Student: The target is a rhodanese domain-containing protein from an unclassified Streptomyces: MKSVALAAVAAASWTVVVSGDAPAFPQSAPLSRSDVVAEIDSAMAGAEVGRGGAALLVAGTGKHGTPLTKDCVVTWAAADEGAAQAYSDAVAALRRQGWRPAKHLALEASENTSLVKGGWTIWVNHHFKVQRMTSDSLDLFATDDSC

The starting minibinder is: MPRIEAKNAEEALRQAKELAEEAVRELIEKGEIPPDAKVNGYIFIRAEDEDASFLAQFRIVVENGEIYMDDEIVPVDDSDEERGAMILFSISEE

Folding the sequences together gives this model.
């Protein structure tokens, strides 16, 4: 008579698998790179910051130990006196699009928030004016978690 | 660039500063950034003491061929490694 232990394990496993097999609502649906570009562009359109700089991926390793390529990364950059307000507006806009905040780092010279959606992680980074800079700056880097 | 591993935070910061300076000089030599660039850099570092990982962030200004750095290093948990062993420069126009 060993049915009790087996039934408990099987019941728990079955319930989870069946519920995840046919979701009735969109959840964790993967985003393509072009989807992420579009959502960042939409979020930043409402923020109305000055014209941007450029962002370069110099080197990187994805979470699976392989080199990151440009297909795995979306970048957005600006320098602007309005960067503090744009940082707050960008985070709020991404949240309205369904990005879930994950980390917040308040540092001496920057404030940073990460958000996750559809297999991607965005970092929104507000860099404060320091001795040799004339203004704050704002950048965003998104990485594909599957890379 | 592979992950940077160091024995402690002081060594991690030293290695990160050297890599950031080398990367900036190389990009300038290649003409990929201007010689008067204002650059934000991110280098994720893992200390050999596996109880901690660190993020080094740099604000870098290049003036007259001289590189000036303001840097911060903070402890982060291991989940931030996923960003994480990478050097990303964001070039601001100011």
């Amino acid at each position: 008579m060993k049915s009790v232990a087996l039934a408990a394990v099987a019941a728990a496993s079955w319930t989870v698998v069946v519920s995840g097999d046919a979701p009735a609502f969109p959840q964790s649906a993967p985003l393509s790179r072009s989807d992420v570009v579009a959502e960042i562009d939409s979020a930043m359109a409402g923020a109305e910051v000055g014209r941007g700089g450029a962002a370069l991926l110099v080197a990187g390793t994805g979470k699976h130990g392989t080199p990151l390529t440009k297909d795995c990364v979306v970048t957005w950059a600006a320098a602007d006196e309005g960067a503090a307000q744009a940082y707050s507006d960008a985070v709020a806009a991404l949240r309205r699009q369904g990005w879930r905040p994950a980390k917040h780092l308040a540092l001496e010279a920057s404030e940073n928030t990460s958000l996750v959606k559809g297999g991607w992680t965005i970092w929104v980074n507000h860099h404060f004016k320091v001795q040799r800079m004339t203004s704050d700056s704002l950048d965003l880097f998104a990485t594909d978690d599957s890379c | 660039m592979p992950r940077i591993e160091a024995k402690n935070a002081e060594e991690a910061l030293r290695q990160a500063k050297e890599l950031a300076e080398e990367a900036v000089r190389e990009l300038i030599e290649k003409g990929e950034i201007p010689p008067d660039a204002k650059v934000n850099g991110y280098i994720f570092i893992r200390a050999e003491d596996e109880d901690a990982s660190f993020l080094a962030q740099f604000r870098i200004v290049v003036e007259n061929g001289e590189i000036y750095m303001d840097d911060e290093i903070v402890p982060v948990d291991d989940s931030d490694e996923e960003r994480g062993a990478m050097i990303l420069f964001s070039i601001s126009e100011e």

Where do they meet?

Tutor: The binder's strand 4 pairs with the target's backbone around Ala54 to Thr61, while its other strands cover target Leu107, His127, Asp139 and Phe141. Every structure and outcome here reflects a model's prediction, not a laboratory measurement. Each candidate mutates the parent, the best binder so far.

Student: What do p.Pro2Val and p.Asn40Gln do?

Tutor: They are predicted to impair binding. Pro2 has no stable contact, whereas Asn40 hydrogen-bonds to target Ser137. Glutamine may be too long there, but the candidate cannot be placed reliably, so the cause is uncertain.

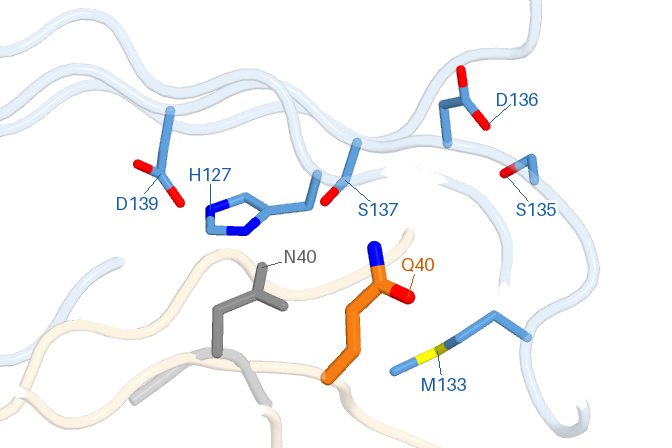
Position 40 near target His127 and Ser137 for p.Asn40Gln, with the old side chain gray, the new orange and the target blue. Dashes in these pictures mark polar contacts in a single prediction; some don't hold up in repeat predictions, and the text doesn't count them.

Student: And p.Met1Glu with p.Phe89His?

Tutor: They are predicted to be tolerated, changing little. The binder shifts and position 1 leaves target Ala59. In strand 4, His89 trades target Leu56 and Val58 for Ala55, Ala77 and Asp139.

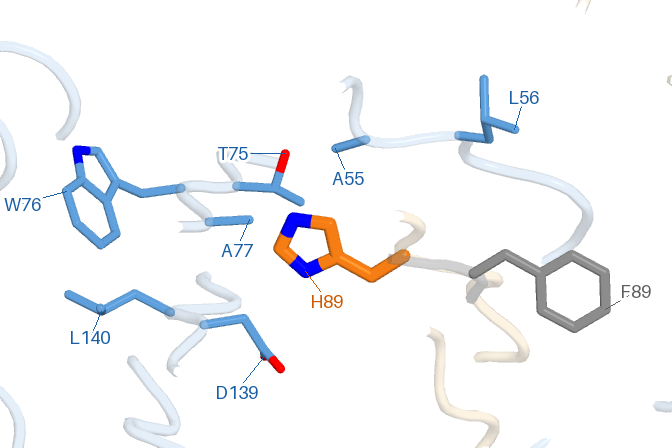
Mutation p.Phe89His beside target Ala55, Ala77 and Asp139.

Student: What about p.Leu19Glu, p.Arg83Ser and p.Ile91Leu?

Tutor: Computed binding goes up sharply, making this the parent. Glu19 lies outside the interface and Ser83 only grazes it. Leu91 exchanges target Ala54 and Leu56 for Ser137, and in the shifted pose binder Ile87 meets target Phe141 and binder Phe89 meets target Thr75. Strand 4 may sit better, though no single mutation can be credited.

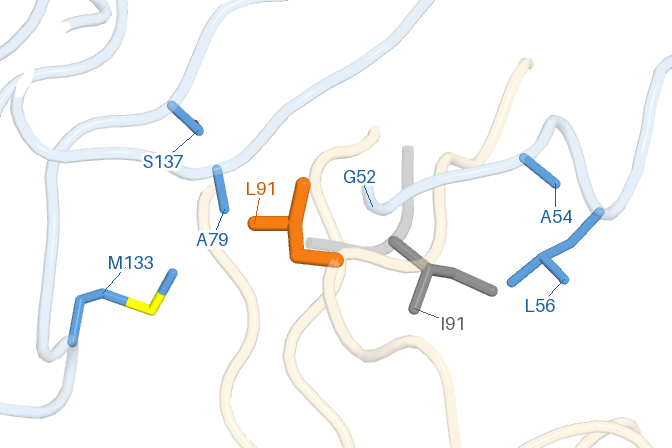
Mutation p.Ile91Leu with target Ala54, Leu56 and Ser137.

Student: How do p.Leu13Ala, p.Ser83Arg and p.Ser90Gln fare?

Tutor: They are predicted to be harmful. Helix position 13 makes no contact, and Arg83 lies against target Trp123 and Phe141. Gln90 keeps serine's backbone bond but loses target Leu56. Binder Glu72 also loses its bond to target Ser110 and nears Glu108, whose like charge may repel it.

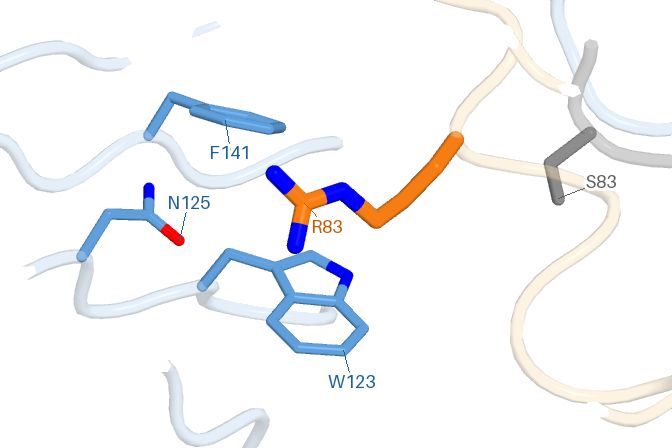
Mutation p.Ser83Arg near target Trp123 and Phe141.

Student: Suppose p.Ser83Arg comes with p.Leu55Met?

Tutor: Computed binding drops steeply. Leu55, in strand 2, rests on target Trp123 and Phe141; Met55 loses both as the binder shifts, and Arg83 meets Trp123. Losing that hydrophobic cover may be the cost.

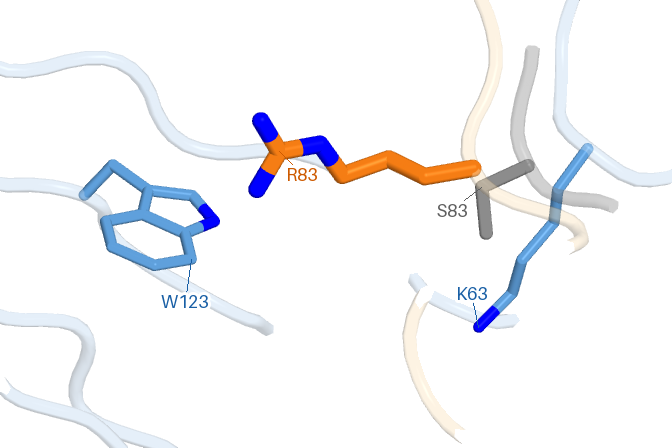
Mutation p.Ser83Arg with target Lys63 and Trp123.

Student: And p.Ser83Arg with p.Glu81Phe?

Tutor: This pair is predicted to improve binding and becomes the parent. Position 81, in helix 2, has no steady contact either way, but Arg83 now forms a salt bridge with target Asp145. Binder Gln57 also gains a hydrogen bond to target Asn112. Arginine's value seems to depend on its surroundings.

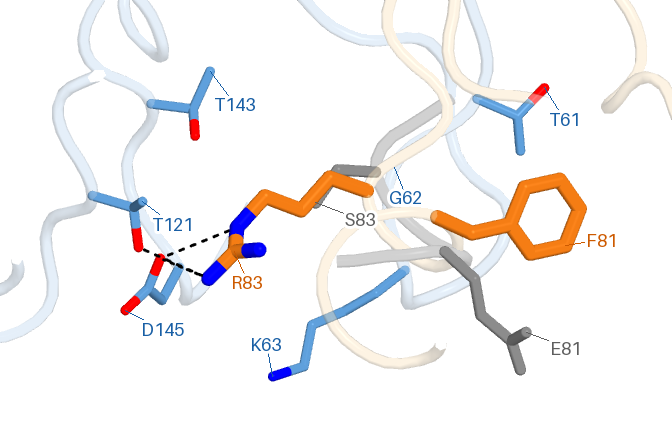
Mutations p.Ser83Arg and p.Glu81Phe, with target Thr143 and Asp145.

Student: What of p.Glu82Arg and p.Phe89Trp?

Tutor: They are predicted to be damaging. Trp89 touches the same target residues as phenylalanine: Thr75, Ala77, Asp139 and Phe141. Arg82 presses against target Lys63, which glutamate only brushed. Like charges or the bulkier ring could be responsible.

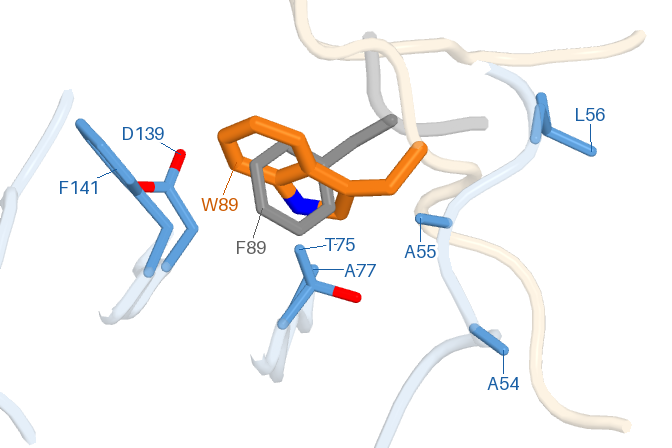
Mutation p.Phe89Trp among target Thr75, Ala77, Asp139 and Phe141.

Student: How about p.Leu27Phe with p.Glu72Val?

Tutor: They are predicted to impair binding severely. Position 27 keeps touching target Leu56. Glu72, in strand 3, lies against target Leu107 and hydrogen-bonds to Ser110 and the Ala109 backbone. Valine's short, nonpolar side chain cannot make those bonds, a plausible cause.

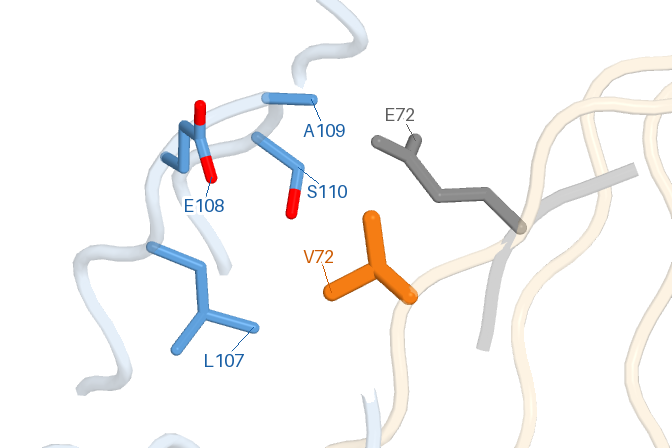
Mutation p.Glu72Val beside target Leu107, Ala109 and Ser110.

Student: And p.Ile33Leu, p.Glu82Phe and p.Ile87Gln?

Tutor: Computed binding falls a long way, and no dependable pose emerges. In the parent, Ile33 touches target Leu56, Glu82 skims the loop around target Lys63, and Ile87 sits on target Phe141. Polar glutamine may suit that ring poorly, but this is conjecture.

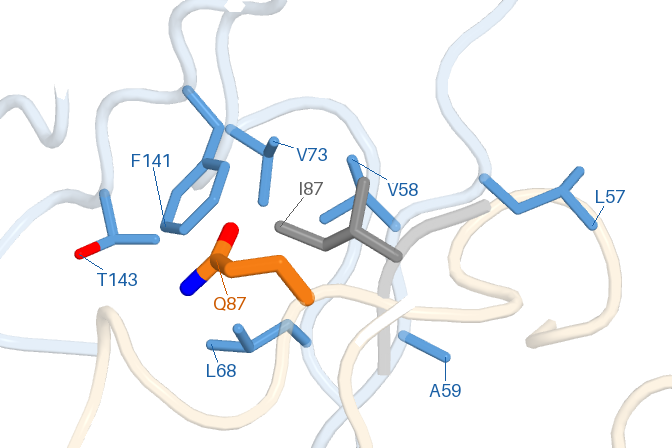
Mutation p.Ile87Gln near target Val73 and Phe141.

Student: What happens with p.Leu55Met, p.Ile73Leu and p.Asp77Glu?

Tutor: The combination is predicted to be advantageous and becomes the parent. Met55 reaches target Trp123 and Phe141, where this parent's leucine reached only Trp123. Position 73 still grazes target Leu107, and Glu77 preserves the salt bridge to target Lys103. Methionine lost both rings earlier, so any benefit probably depends on context.

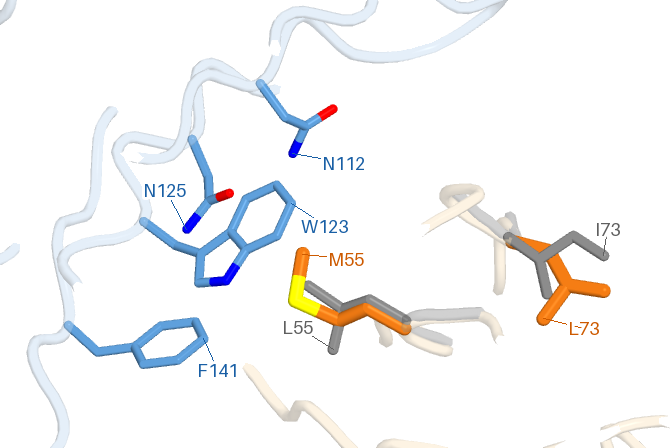
Mutations p.Leu55Met and p.Ile73Leu, with target Trp123 and Phe141.

Student: Then p.Met55Asn, p.Gln57Asn and p.Asp80Glu?

Tutor: They are predicted to be very harmful. Asn55 all but loses the target's two rings, and Asn57 drops glutamine's hydrogen bonds to target Ser110 and Asn112. Glu80 gains a bond to target Trp123, apparently too little compensation for two shortened side chains in strand 2.

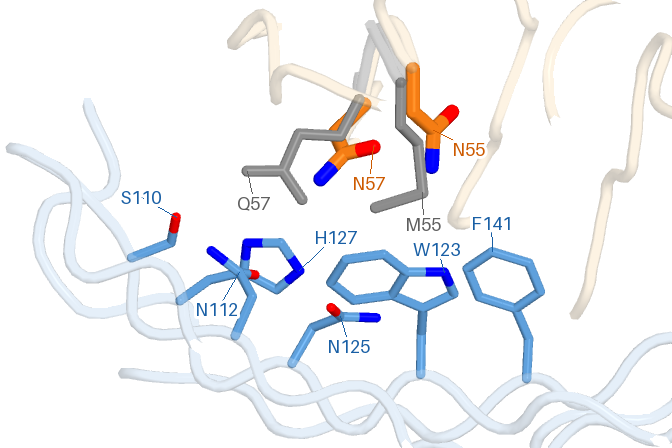
Mutations p.Gln57Asn and p.Met55Asn facing target Ser110, Asn112, Trp123 and Phe141.

Student: What about p.Glu63Asp, p.Met86Ala and p.Leu88Tyr?

Tutor: Computed binding goes down heavily. The shorter Asp63 loses the salt bridge to target Arg132. As the binder shifts, position 86 loses its backbone bond to target Ala59, and Tyr88 abandons target Leu56 and Leu57 for Phe141. Disrupted strand pairing probably contributes.

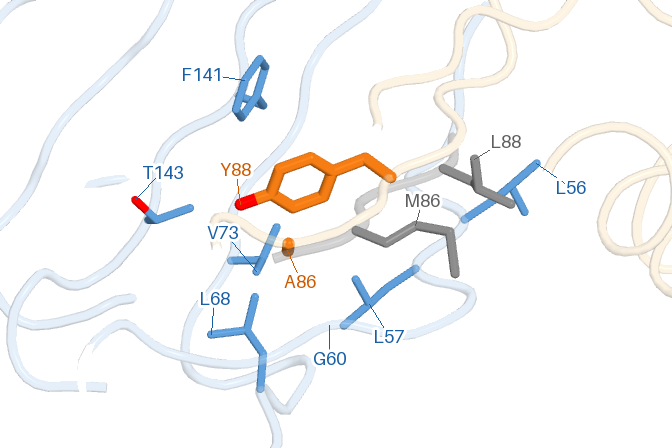
Mutations p.Leu88Tyr and p.Met86Ala near target Leu56, Leu57 and Phe141.

Student: And p.Glu32Ala, p.Glu82Lys and p.Glu93Ser?

Tutor: These are predicted to be harmless, without clear gain, so the parent stays. The three glutamates merely brush target Leu56, Lys63 and the Arg51 loop, respectively, and their replacements do no more. Binder Arg83 loses its salt bridge, perhaps offset by new strand 4 contacts.

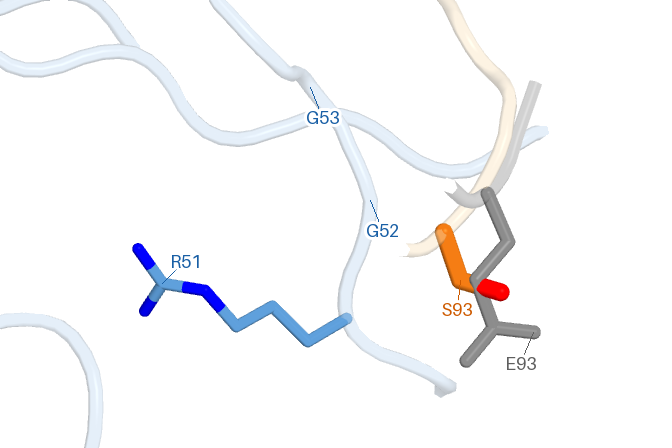
Mutation p.Glu93Ser by target Arg51, Gly52 and Gly53.

Student: How does p.Glu72Val do with p.Glu93Gln?

Tutor: The pair is predicted to impair binding. Position 93 loses only a faint contact, while Val72 forfeits hydrogen bonds to target Glu108, Ala109 and Ser110, making it the likelier cause.

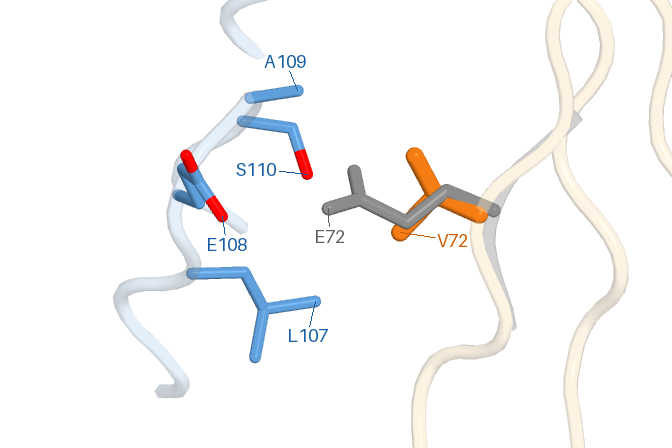
Mutation p.Glu72Val with target Leu107 through Ser110.

Student: What of p.Arg3Lys, p.Arg59His and p.Met86Phe?

Tutor: Computed binding stays about level. Lys3 loses arginine's bonds to the target backbone at Thr61 and Gly62. His59 hydrogen-bonds to target His127 instead of the Phe128 backbone, and Phe86 keeps its strand pairing while adding contact with target Leu57. Gains and losses may cancel.

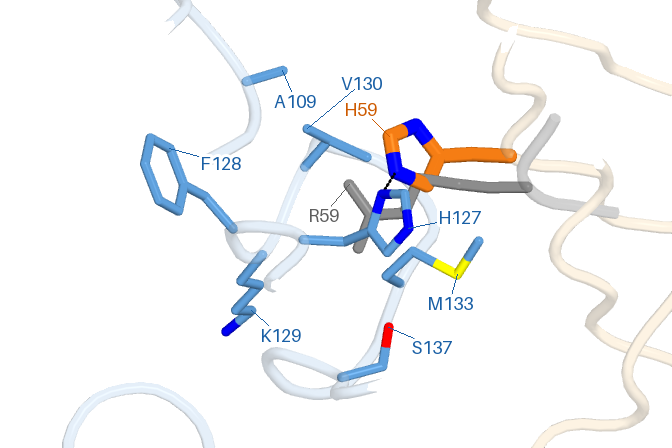
Mutation p.Arg59His near target His127, Phe128 and Met133.

Student: And p.Val39Met, p.Tyr68Trp and p.Glu72Leu?

Tutor: They are predicted to be damaging. Met39 loosens from target Leu56, while Trp68 stays against target Arg132. Leu72 retains target Leu107 but none of glutamate's hydrogen bonds, suggesting that packing alone is insufficient there.

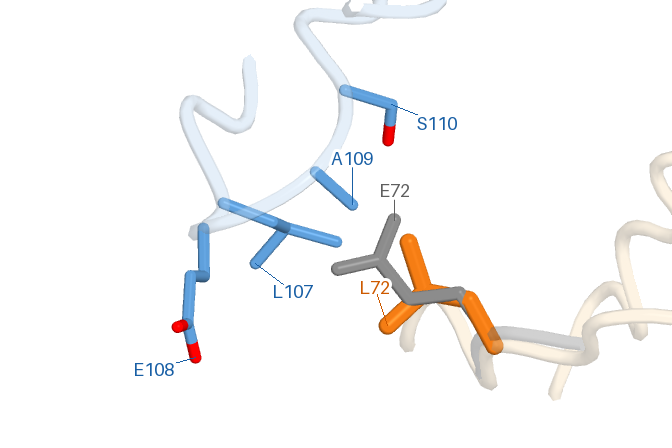
Mutation p.Glu72Leu beside target Leu107, Ala109 and Ser110.

Student: Which design is best overall?

Tutor: The current parent, predicted to bind far better than the start, with a confidently modelled interface. It carries p.Leu19Glu, p.Leu55Met, p.Ile73Leu, p.Asp77Glu, p.Glu81Phe and p.Ile91Leu, with Arg83 restored: MPRIEAKNAEEALRQAKEEAEEAVRELIEKGEIPPDAKVNGYIFIRAEDEDASFMAQFRIVVENGEIYMDDELVPVEDSDFERGAMILFSLSEE

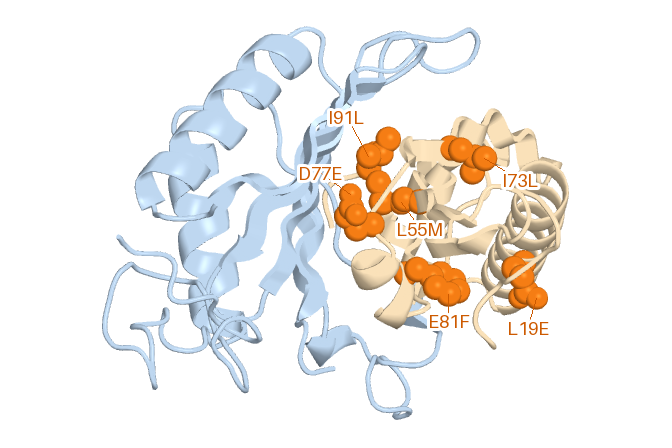
The final complex, with the target pale blue, the binder pale orange and side chains differing from the start as orange spheres.

Student: So what does this target want?

Tutor: The predictions favor backbone pairing from binder positions 86, 88 and 90 along target Gly53 to Ala59, and hydrophobic Met55, Ile87 and Phe89 around target Phe141, with Met55 also covering Trp123. They favor polar side chains with enough reach: binder Glu72 for target Glu108 to Ser110, Gln57 for target Ser110 and Asn112, and Asn40 and Tyr42 for target Asp139. Binder Glu63, Glu77 and Arg83 complement the charges of target Arg132, Lys103 and Asp145.

Since mutations come in groups, the cautions are inferences. The best supported is to avoid nonpolar residues at binder position 72. The predictions also lean against short polar residues at 55, shortening 57 or 63, glutamine at 87, and larger side chains at 88 or 89.